# Design review: a nanobody against a DUF982 domain

Target, a DUF982 domain-containing protein from Phyllobacterium endophyticum: MTKRVFQHVNVDTANAGRILTVASVEDALEFMRRHWPRDKAGKFNAAERACLEALDGRQSVEAARRAFVAATQEAGLYIKERTP

Starting nanobody (VHH): QVQLVESGGGLVQSGDSLRLSCTASGRSIRLFLTGWYRQAPGKRRELVADIFRSGQVGYADSVKGRFTISRDNTKDTVYLQMNSLKPEDTAVYYCNAIDILEGLDYWGKGTQVTVSS

Predicted complex (target, then binder):
Amino acid sequence: MTKRVFQHVNVDTANAGRILTVASVEDALEFMRRHWPRDKAGKFNAAERACLEALDGRQSVEAARRAFVAATQEAGLYIKERTP
Amino acid sequence: QVQLVESGGGLVQSGDSLRLSCTASGRSIRLFLTGWYRQAPGKRRELVADIFRSGQVGYADSVKGRFTISRDNTKDTVYLQMNSLKPEDTAVYYCNAIDILEGLDYWGKGTQVTVSS
């Protein structure tokens, strides 16, 4: 199975307050399919499109990651990684 | 596509355990984001637990510590082990699978779990 791996993104889940690790374009889509709030603002659509395009080879994995991170920040789901 | 069949429901007493099974046919379960929902009479269907294709799991607060989701890809089956059952766990439990590319949901018919005090 081919995976589009990228630098990890930690995200909060509404159901449990559990932090999930998103490490691939596939993980990001799974998170968007089930764990996203009802209010799917504009950055959600851009992230979904970028991730689907990355799976199809029409978008870079890094661009998909950036779009996903931006959407999670807009939705209040992003968990900031520690700084040095 | 994929058909999902739940089993393992029943009538039990408070404090008992049950294990629900959801078996996929037509396509391999490993291709899907899978999980369990439940719906009590007069309430909205709620997500109880799910398991990512990677194996990461999540639980509703109301069942955390009591329920465990797992997957056996060789049997195309997802399980929900339900321990320390309470009357408020009474509901129809549904298996759900999502094809992440299409965003299409597949649902089983449900299995009734009834917990008496």
């Amino acid at each position: 199975m081919t995976k589009r791996v990228f630098q990890h993104v930690n995200v909060d889940t509404a159901n449990a307050g559990r932090i999930l690790t998103v490490a691939s374009v596939e993980d990001a889509l799974e998170f968007m399919r089930r764990h996203w709030p009802r209010d799917k603002a504009g950055k959600f659509n851009a992230a979904e499109r970028a991730c689907l395009e990355a799976l199809d080879g029409r978008q870079s994995v890094e661009a998909a990651r950036r779009a996903f991170v931006a959407a999670t920040q807009e939705a209040g789901l992003y968990i900031k990684e520690r700084t040095p | 596509q994929v058909q999902l069949v739940e089993s393992g429901g029943g009538l039990v007493q408070s404090g008992d355990s049950l294990r629900l099974s959801c078996t996929a046919s037509g396509r391999s379960i490993r291709l899907f984001l899978t999980g369990w929902y439940r719906q009590a009479p007069g309430k909205r269907r709620e997500l109880v637990a799910d398991i990512f294709r990677s194996g990461q799991v999540g639980y509703a607060d109301s069942v955390k510590g009591r329920f465990t989701i797992s997957r056996d890809n060789t049997k195309d089956t997802v399980y929900l082990q339900m321990n320390s059952l309470k009357p408020e766990d009474t509901a129809v439990y549904y298996c759900n699978a999502i094809d992440i590319l299409e965003g299409l949901d597949y649902w089983g018919k449900g299995t009734q779990v009834t917990v008496s005090s």

The site centers on a target helix carrying Glu30, Arg33 and Arg34, followed by His35. Nearby are a strand bearing Leu20 and a helical patch at Leu52, Leu55 and Asp56. Numbering is sequential along each chain.

All structures and binding effects here are computed predictions, not measurements. Each step is compared with the baseline, the best design so far. Mutated residues always belong to the nanobody.

## The CDR loops around the central helix

Step 1 is Ile100→Val in CDR3. The isoleucine rests against target Leu29, Glu30 and Arg33, with a backbone hydrogen bond to Arg33. Predicted binding is essentially unchanged, and the baseline stays. Valine keeps everything but the packing on Arg33, so the extra carbon seems dispensable.

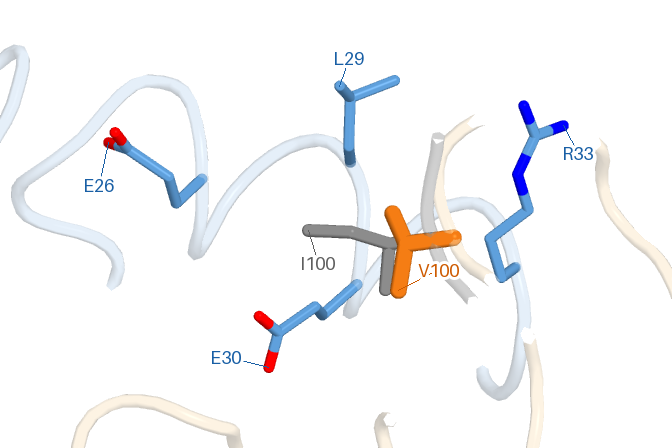
Ile100→Val near target Leu29, Glu30 and Arg33, with the old side chain gray, the new one orange and target residues blue. The close-ups each come from a single predicted structure, whose polar contacts are dashed; the description keeps to bonds found in a majority of the models.

Step 2 combines Gly58→Asn in CDR2 with Ile100→Val and Leu101→Arg. Gly58 has no consistent contact, and Leu101 only grazes target Arg33, Leu52 and Leu55. Predicted binding is stronger, and all three mutations enter the baseline. Asn58 packs against target Leu20 and His35. Arg101 lies on Leu55, forms a salt bridge with Asp56 and bonds to Arg33 through its backbone. Since Val100 alone was neutral, these new contacts probably explain the gain.

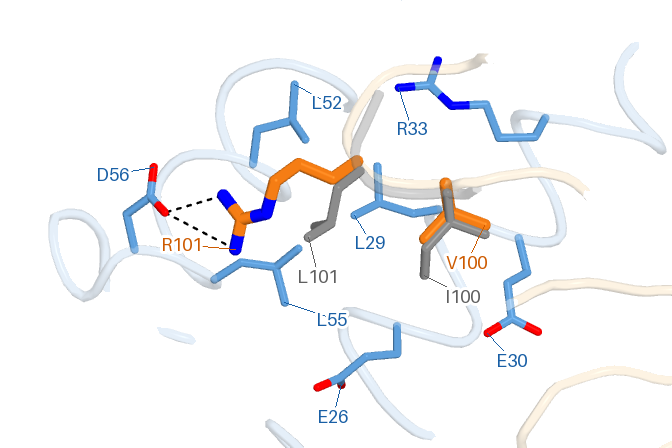
Ile100→Val and Leu101→Arg with target Leu29, Glu30, Arg33, Leu55 and Asp56.

Step 3 pairs Leu31→Thr in CDR1 with Arg53→Tyr in CDR2. Leu31 has no lasting contact, while Arg53 packs on target Glu26 and Glu30 and holds Glu30 by a salt bridge and a backbone hydrogen bond. The pair weakens predicted binding and is dropped. Both new residues touch target Met1, and Tyr53 also meets Lys3, which apparently does not repay the lost hold on Glu30.

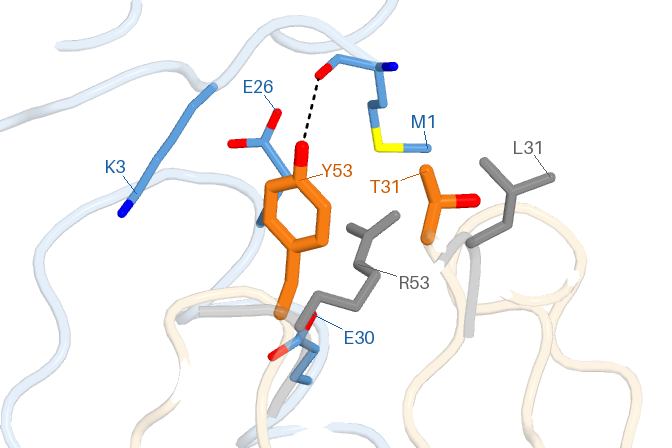
Arg53→Tyr and Leu31→Thr with target Met1, Lys3, Glu26 and Glu30.

## Arg34 and its neighbors

Step 4 makes Leu33→Pro in CDR1 and Asn96→Ala in CDR3. Leu33 lies against target Glu30 and Arg34, and Asn96 hydrogen-bonds to Arg34. Predicted binding is far weaker, and neither is kept. No reliable pose emerges. Proline may distort the backbone and alanine cannot make the side-chain bond, so either could be responsible.

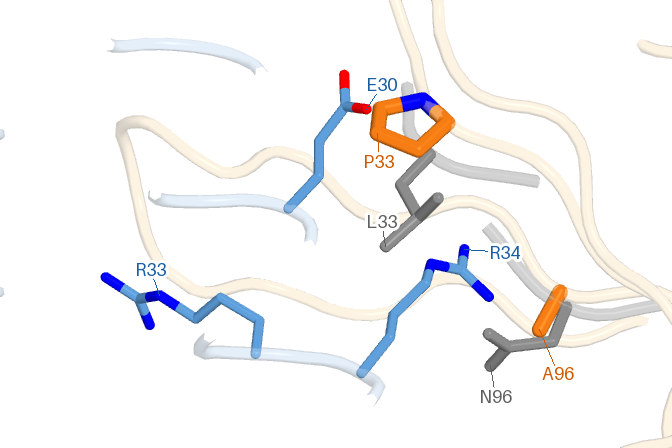
Leu33→Pro and Asn96→Ala near target Glu30, Arg33 and Arg34.

Step 5 introduces Asp50→Met, Gln56→Leu and Asn96→Ile. Asp50 forms a salt bridge with target Arg34 and a hydrogen bond with His35. Gln56 touches Leu20 and bonds to the Thr21 backbone, and Asn96 bonds to Arg34. The variant is discarded with much weaker predicted binding. Its placement is uncertain, but surrounding a charged arginine with hydrophobic groups in place of polar partners is plausibly costly.

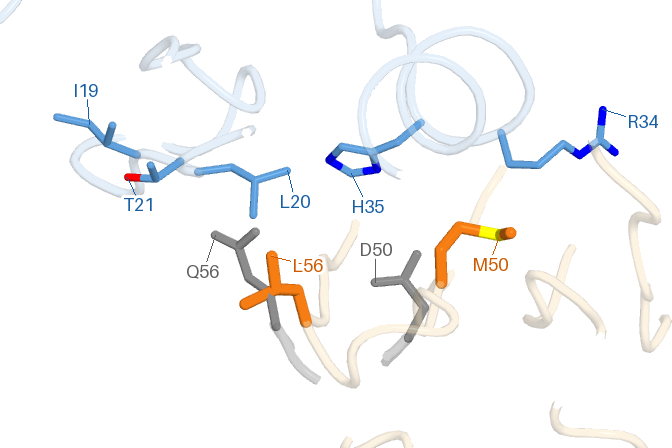
Gln56→Leu and Asp50→Met near target Leu20, Thr21, Arg34 and His35.

Step 6 tries Gly35→Tyr, Ile98→Phe and Glu102→Leu. Ile98 packs against target Arg33 and Arg34, while Gly35 brushes Arg34 and Glu102 brushes Arg33. Predicted binding falls sharply, so the baseline holds. There is no dependable pose to inspect, though the added aromatic rings may overcrowd Arg34.

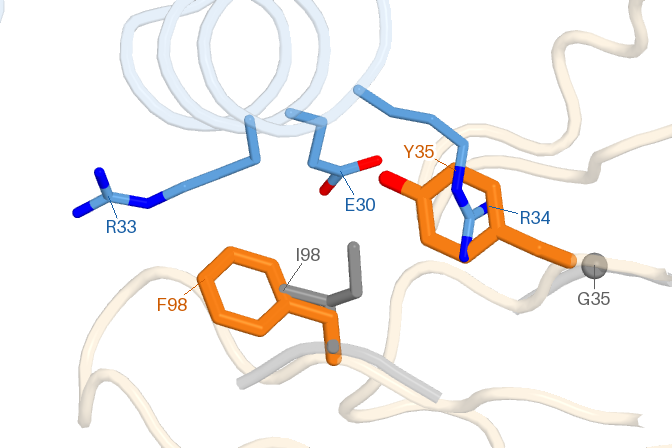
Ile98→Phe and Gly35→Tyr, overlaid on the baseline pose, near target Glu30, Arg33 and Arg34.

## Leu20, His35 and the helix face

Step 7 joins Gln56→Ile, at the contact with target Leu20 and Thr21, to Ile98→Leu, at the contact with Arg33 and Arg34. The result is stronger predicted binding, and both carry forward. Ile56 gives up the Thr21 bond but stays on Leu20, and Leu98 still meets both arginines. Elsewhere, nanobody Ser54 gains a hydrogen bond to target Asp27, Val57 and Asn58 gain bonds to Arg18, and some Arg34 contacts disappear. A branched hydrophobic residue beside Leu20 may seat CDR2 better, although this step cannot separate the mutations.

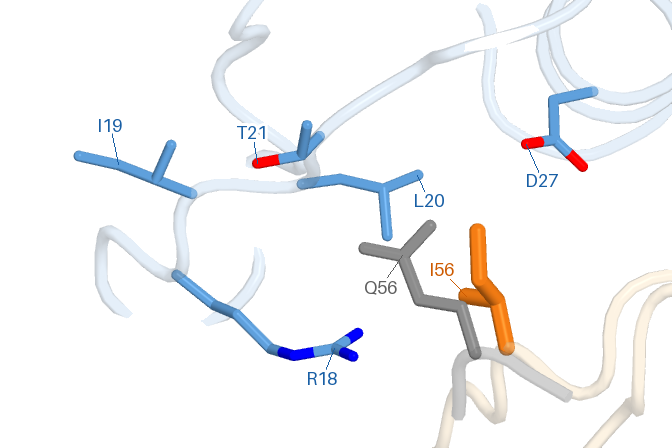
Gln56→Ile with target Arg18, Leu20, Thr21 and Asp27.

Step 8 makes Asn58→Gly alone. The asparagine hydrogen-bonds to target Arg18 and His35 and packs against His35. Predicted binding weakens, so Asn58 stays. Glycine scarcely reaches His35, which supports a real contribution from the amide side chain.

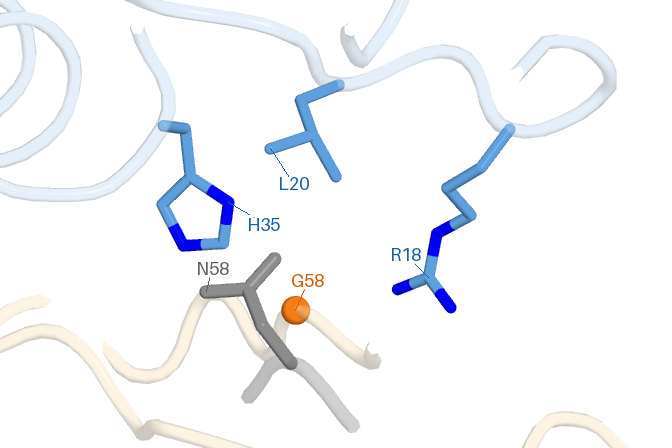
Asn58→Gly with target Arg18, Leu20 and His35.

Step 9 combines Phe52→Asn, Asn58→Asp and Leu98→Arg. Phe52 sits against target Asp27, Glu30, Phe31 and His35, Asn58 engages Arg18 and His35, and Leu98 covers Arg33 and Arg34. Predicted binding is much weaker, and the set is rejected. No trustworthy pose results. Removing the ring's broad surface and putting a positive charge beside the target's arginines are both reasonable suspects.

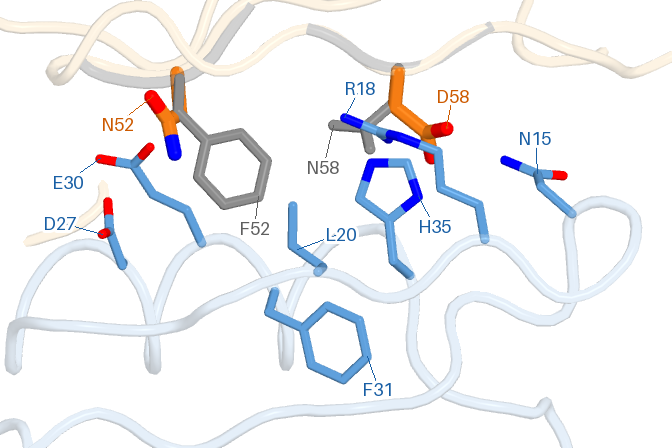
Phe52→Asn and Asn58→Asp, overlaid on the baseline pose, near target Arg18, Leu20, Phe31 and His35.

## Charged surfaces facing CDR2 and CDR3

Step 10 makes Asn96→Tyr, Arg101→Tyr and Asp105→Tyr. Asn96 hydrogen-bonds to target Arg34, and Asp105 forms a salt bridge with it. Arg101 pairs with Asp56, packs on Leu55 and bonds to its backbone, and lies near the like-charged Arg4. The baseline is retained, as predicted binding drops steeply. Yet Tyr96 and Tyr105 both pack on and bond to Arg34, while Tyr101 covers Leu52, Leu55 and Asp56. These contacts may not offset the salt bridges they replace, or the rings may strain the loop.

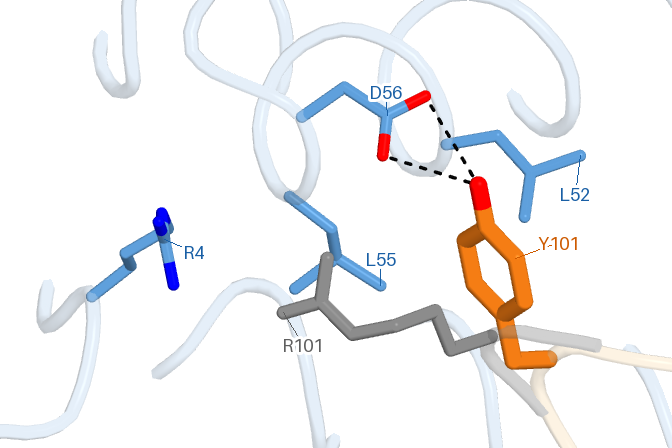
Arg101→Tyr with target Arg4, Leu52, Leu55 and Asp56.

Step 11 tests Arg53→Tyr alone. In this baseline, Arg53 packs on target Glu30 and bonds to it through the backbone. Predicted binding is far weaker, and arginine remains. Tyr53 keeps the backbone bond but packs on Glu26 instead, while Ile56 leaves target Leu20 and Asn58 loses Arg18. A flexible positive side chain probably suits this acidic surface better, and the ring seems to unsettle CDR2.

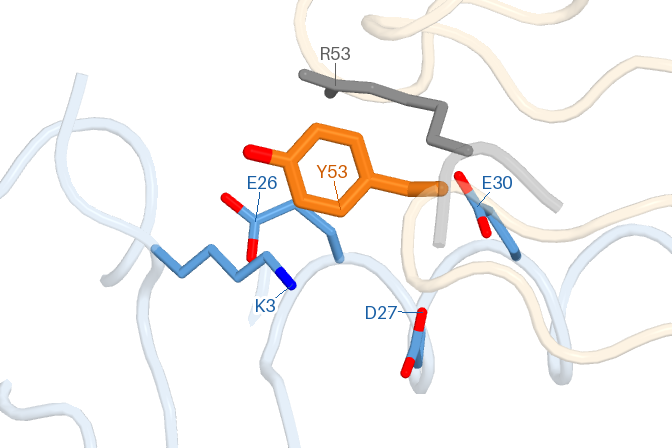
Arg53→Tyr with target Lys3, Glu26, Asp27 and Glu30.

Step 12 groups Thr34→Leu, Arg101→Ile and Gly103→Asn. Thr34 has no stable contact, Arg101 engages target Leu55 and Asp56, and Gly103 skims Arg33. Predicted binding holds about level, and the baseline is unchanged. Leu34 makes no regular contact, Ile101 loses the salt bridge, and Asn103 packs against Arg33. A gain and a loss may cancel, or the bridge may matter little.

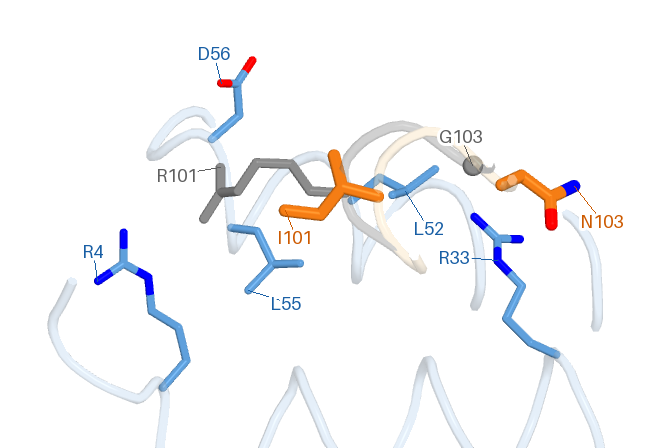
Arg101→Ile and Gly103→Asn with target Arg33, Leu52, Leu55 and Asp56.

## Packing on Leu20, Arg33 and Arg34

Step 13 pairs Ile56→Val, on target Leu20, with Leu98→Asp, on Arg33 and Arg34. Weaker predicted binding rules the pair out. Val56 still touches Leu20, and Asp98 gains a salt bridge to Arg33 but no longer packs on Arg34. Covering the arginines' nonpolar stems may matter more here than matching their charge, though the smaller valine could share the blame.

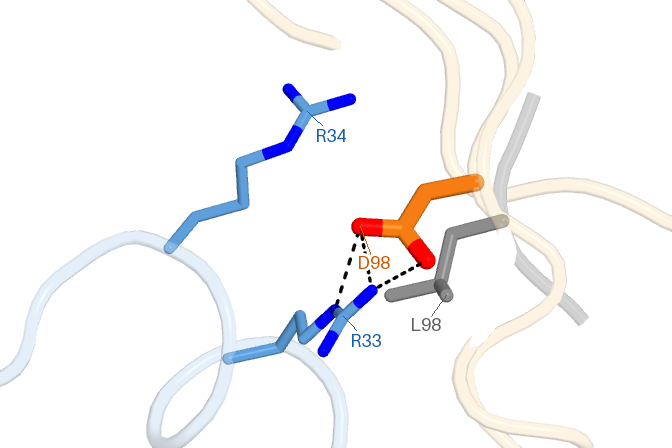
Leu98→Asp with target Arg33 and Arg34.

Step 14 makes Ile56→Leu, Asn96→Arg and Leu98→Ile. The old residues respectively touch target Leu20, bond to Arg34, and pack on Arg33 and Arg34. Predicted binding weakens greatly, and nothing is adopted. Leu56 keeps Leu20 and Ile98 touches only Arg33, while Arg96 puts a positive charge next to Arg34, which also loses its salt bridge with nanobody Asp105. Repulsion is the likeliest cause.

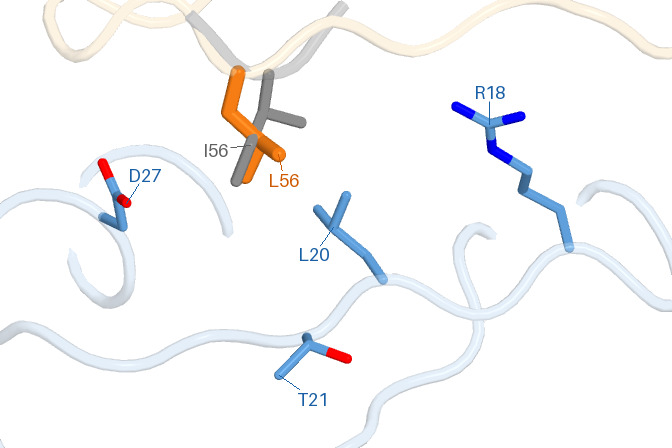
Ile56→Leu with target Arg18, Leu20, Thr21 and Asp27.

Step 15 is Leu33→Phe, where leucine packs against target Glu30 and Arg34. Predicted binding is weaker, so leucine stays. Phenylalanine touches the same residues, leaving the loss unexplained by contacts; the ring may simply fit less well.

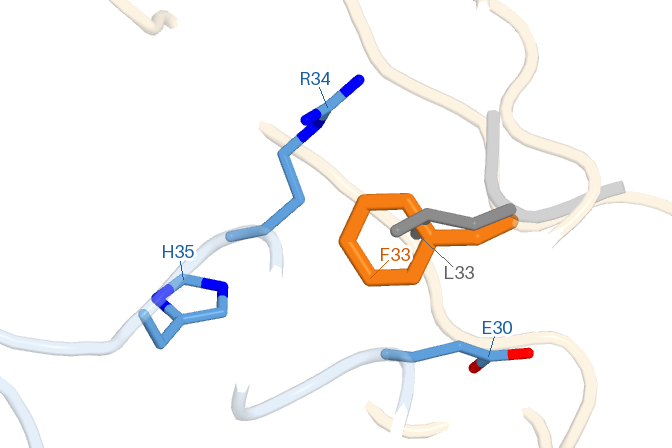
Leu33→Phe with target Glu30, Arg34 and His35.

## CDR3 along the helix

Step 16 combines Tyr59→Gln, Gly103→Asn and Leu104→Ile. Tyr59 grazes target Asn15, Gly103 grazes Arg33, and Leu104 has no persistent contact. Predicted binding strengthens, and all three join the baseline. Asn103 packs on and hydrogen-bonds to Arg33, and nanobody Arg101 is no longer close to target Arg4. With Gln59 and Ile104 making no regular contact, Asn103 is the most visible explanation, though it is not tested alone.

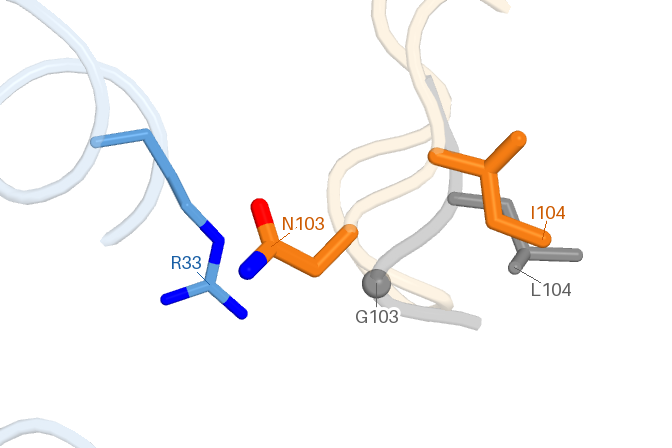
Gly103→Asn and Leu104→Ile near target Arg33.

Step 17 is Leu98→Ile, at the contact with target Arg33 and Arg34. Predicted binding is stronger, and the mutation is kept. Ile98 packs only on Arg34, which regains contacts with nanobody Thr34, Leu47 and Asp50 while losing the Asp105 salt bridge. Isoleucine's shape may let Arg34 settle better. This also suggests that Ile56 drove the gain in step 7, although the background differs.

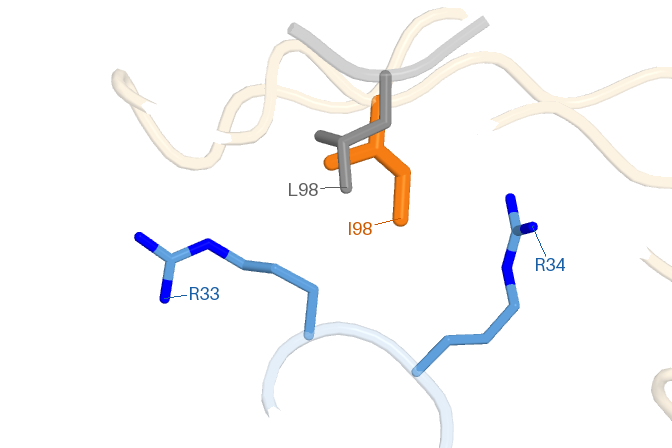
Leu98→Ile with target Arg33 and Arg34.

Step 18 makes Val100→Arg. Valine rests on target Leu29 and Glu30, with a backbone bond to Arg33. Predicted binding is much weaker, and Val100 is retained. Arg100 reaches a salt bridge with target Glu48 but lies beside the positive Arg33, while nanobody Arg53 loses its Glu30 salt bridge and Ile98 leaves Arg34. Repulsion and disturbed packing probably outweigh the new charge pair.

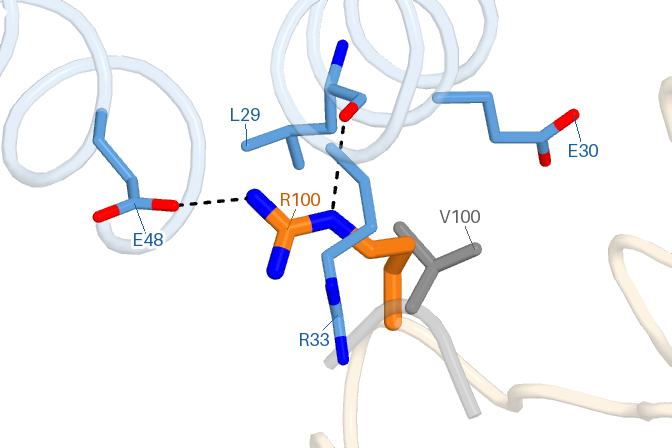
Val100→Arg with target Leu29, Glu30, Arg33 and Glu48.

## The complete interface

The best design comes from step 17: QVQLVESGGGLVQSGDSLRLSCTASGRSIRLFLTGWYRQAPGKRRELVADIFRSGIVNQADSVKGRFTISRDNTKDTVYLQMNSLKPEDTAVYYCNAIDVRENIDYWGKGTQVTVSS

It differs from the start by Gln56→Ile, Gly58→Asn, Tyr59→Gln, Ile100→Val, Leu101→Arg, Gly103→Asn and Leu104→Ile. Its predicted binding is far stronger, and its interface is modelled with confidence.

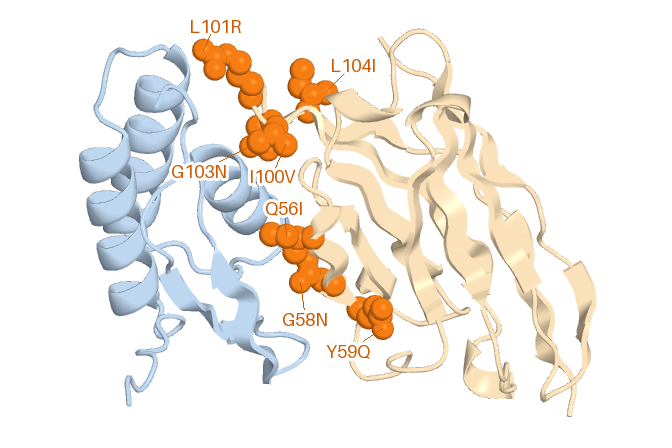
The final complex, with the target pale blue, the nanobody pale orange and side chains that differ from the start as orange spheres.

## What the target wants

The predictions favor enclosing target Arg34 with polar partners (nanobody Tyr37, Asp50 and Asn96) and aliphatic packing (Leu33, Leu47 and Ile98). Every variant replacing Asn96 has much weaker predicted binding, though each carries other mutations too.

In CDR2, they favor aromatic Phe52 against target Phe31 and His35, positive Arg53 at Glu30, hydrophobic Ile56 on Leu20 and the amide of Asn58 at His35. Support is most direct for Arg53 and Asn58. In CDR3, they favor valine or isoleucine at 100 against target Leu29 and Glu30 and, less certainly, Asn103 at Arg33 and Arg101 at Asp56.

They disfavor aromatic replacements at nanobody positions 33 and 53, added bulk or lost polarity around target Arg34, and positive charge at nanobody positions 96, 98 or 100. A new salt bridge appears not to be worth disturbing the packing along the central helix.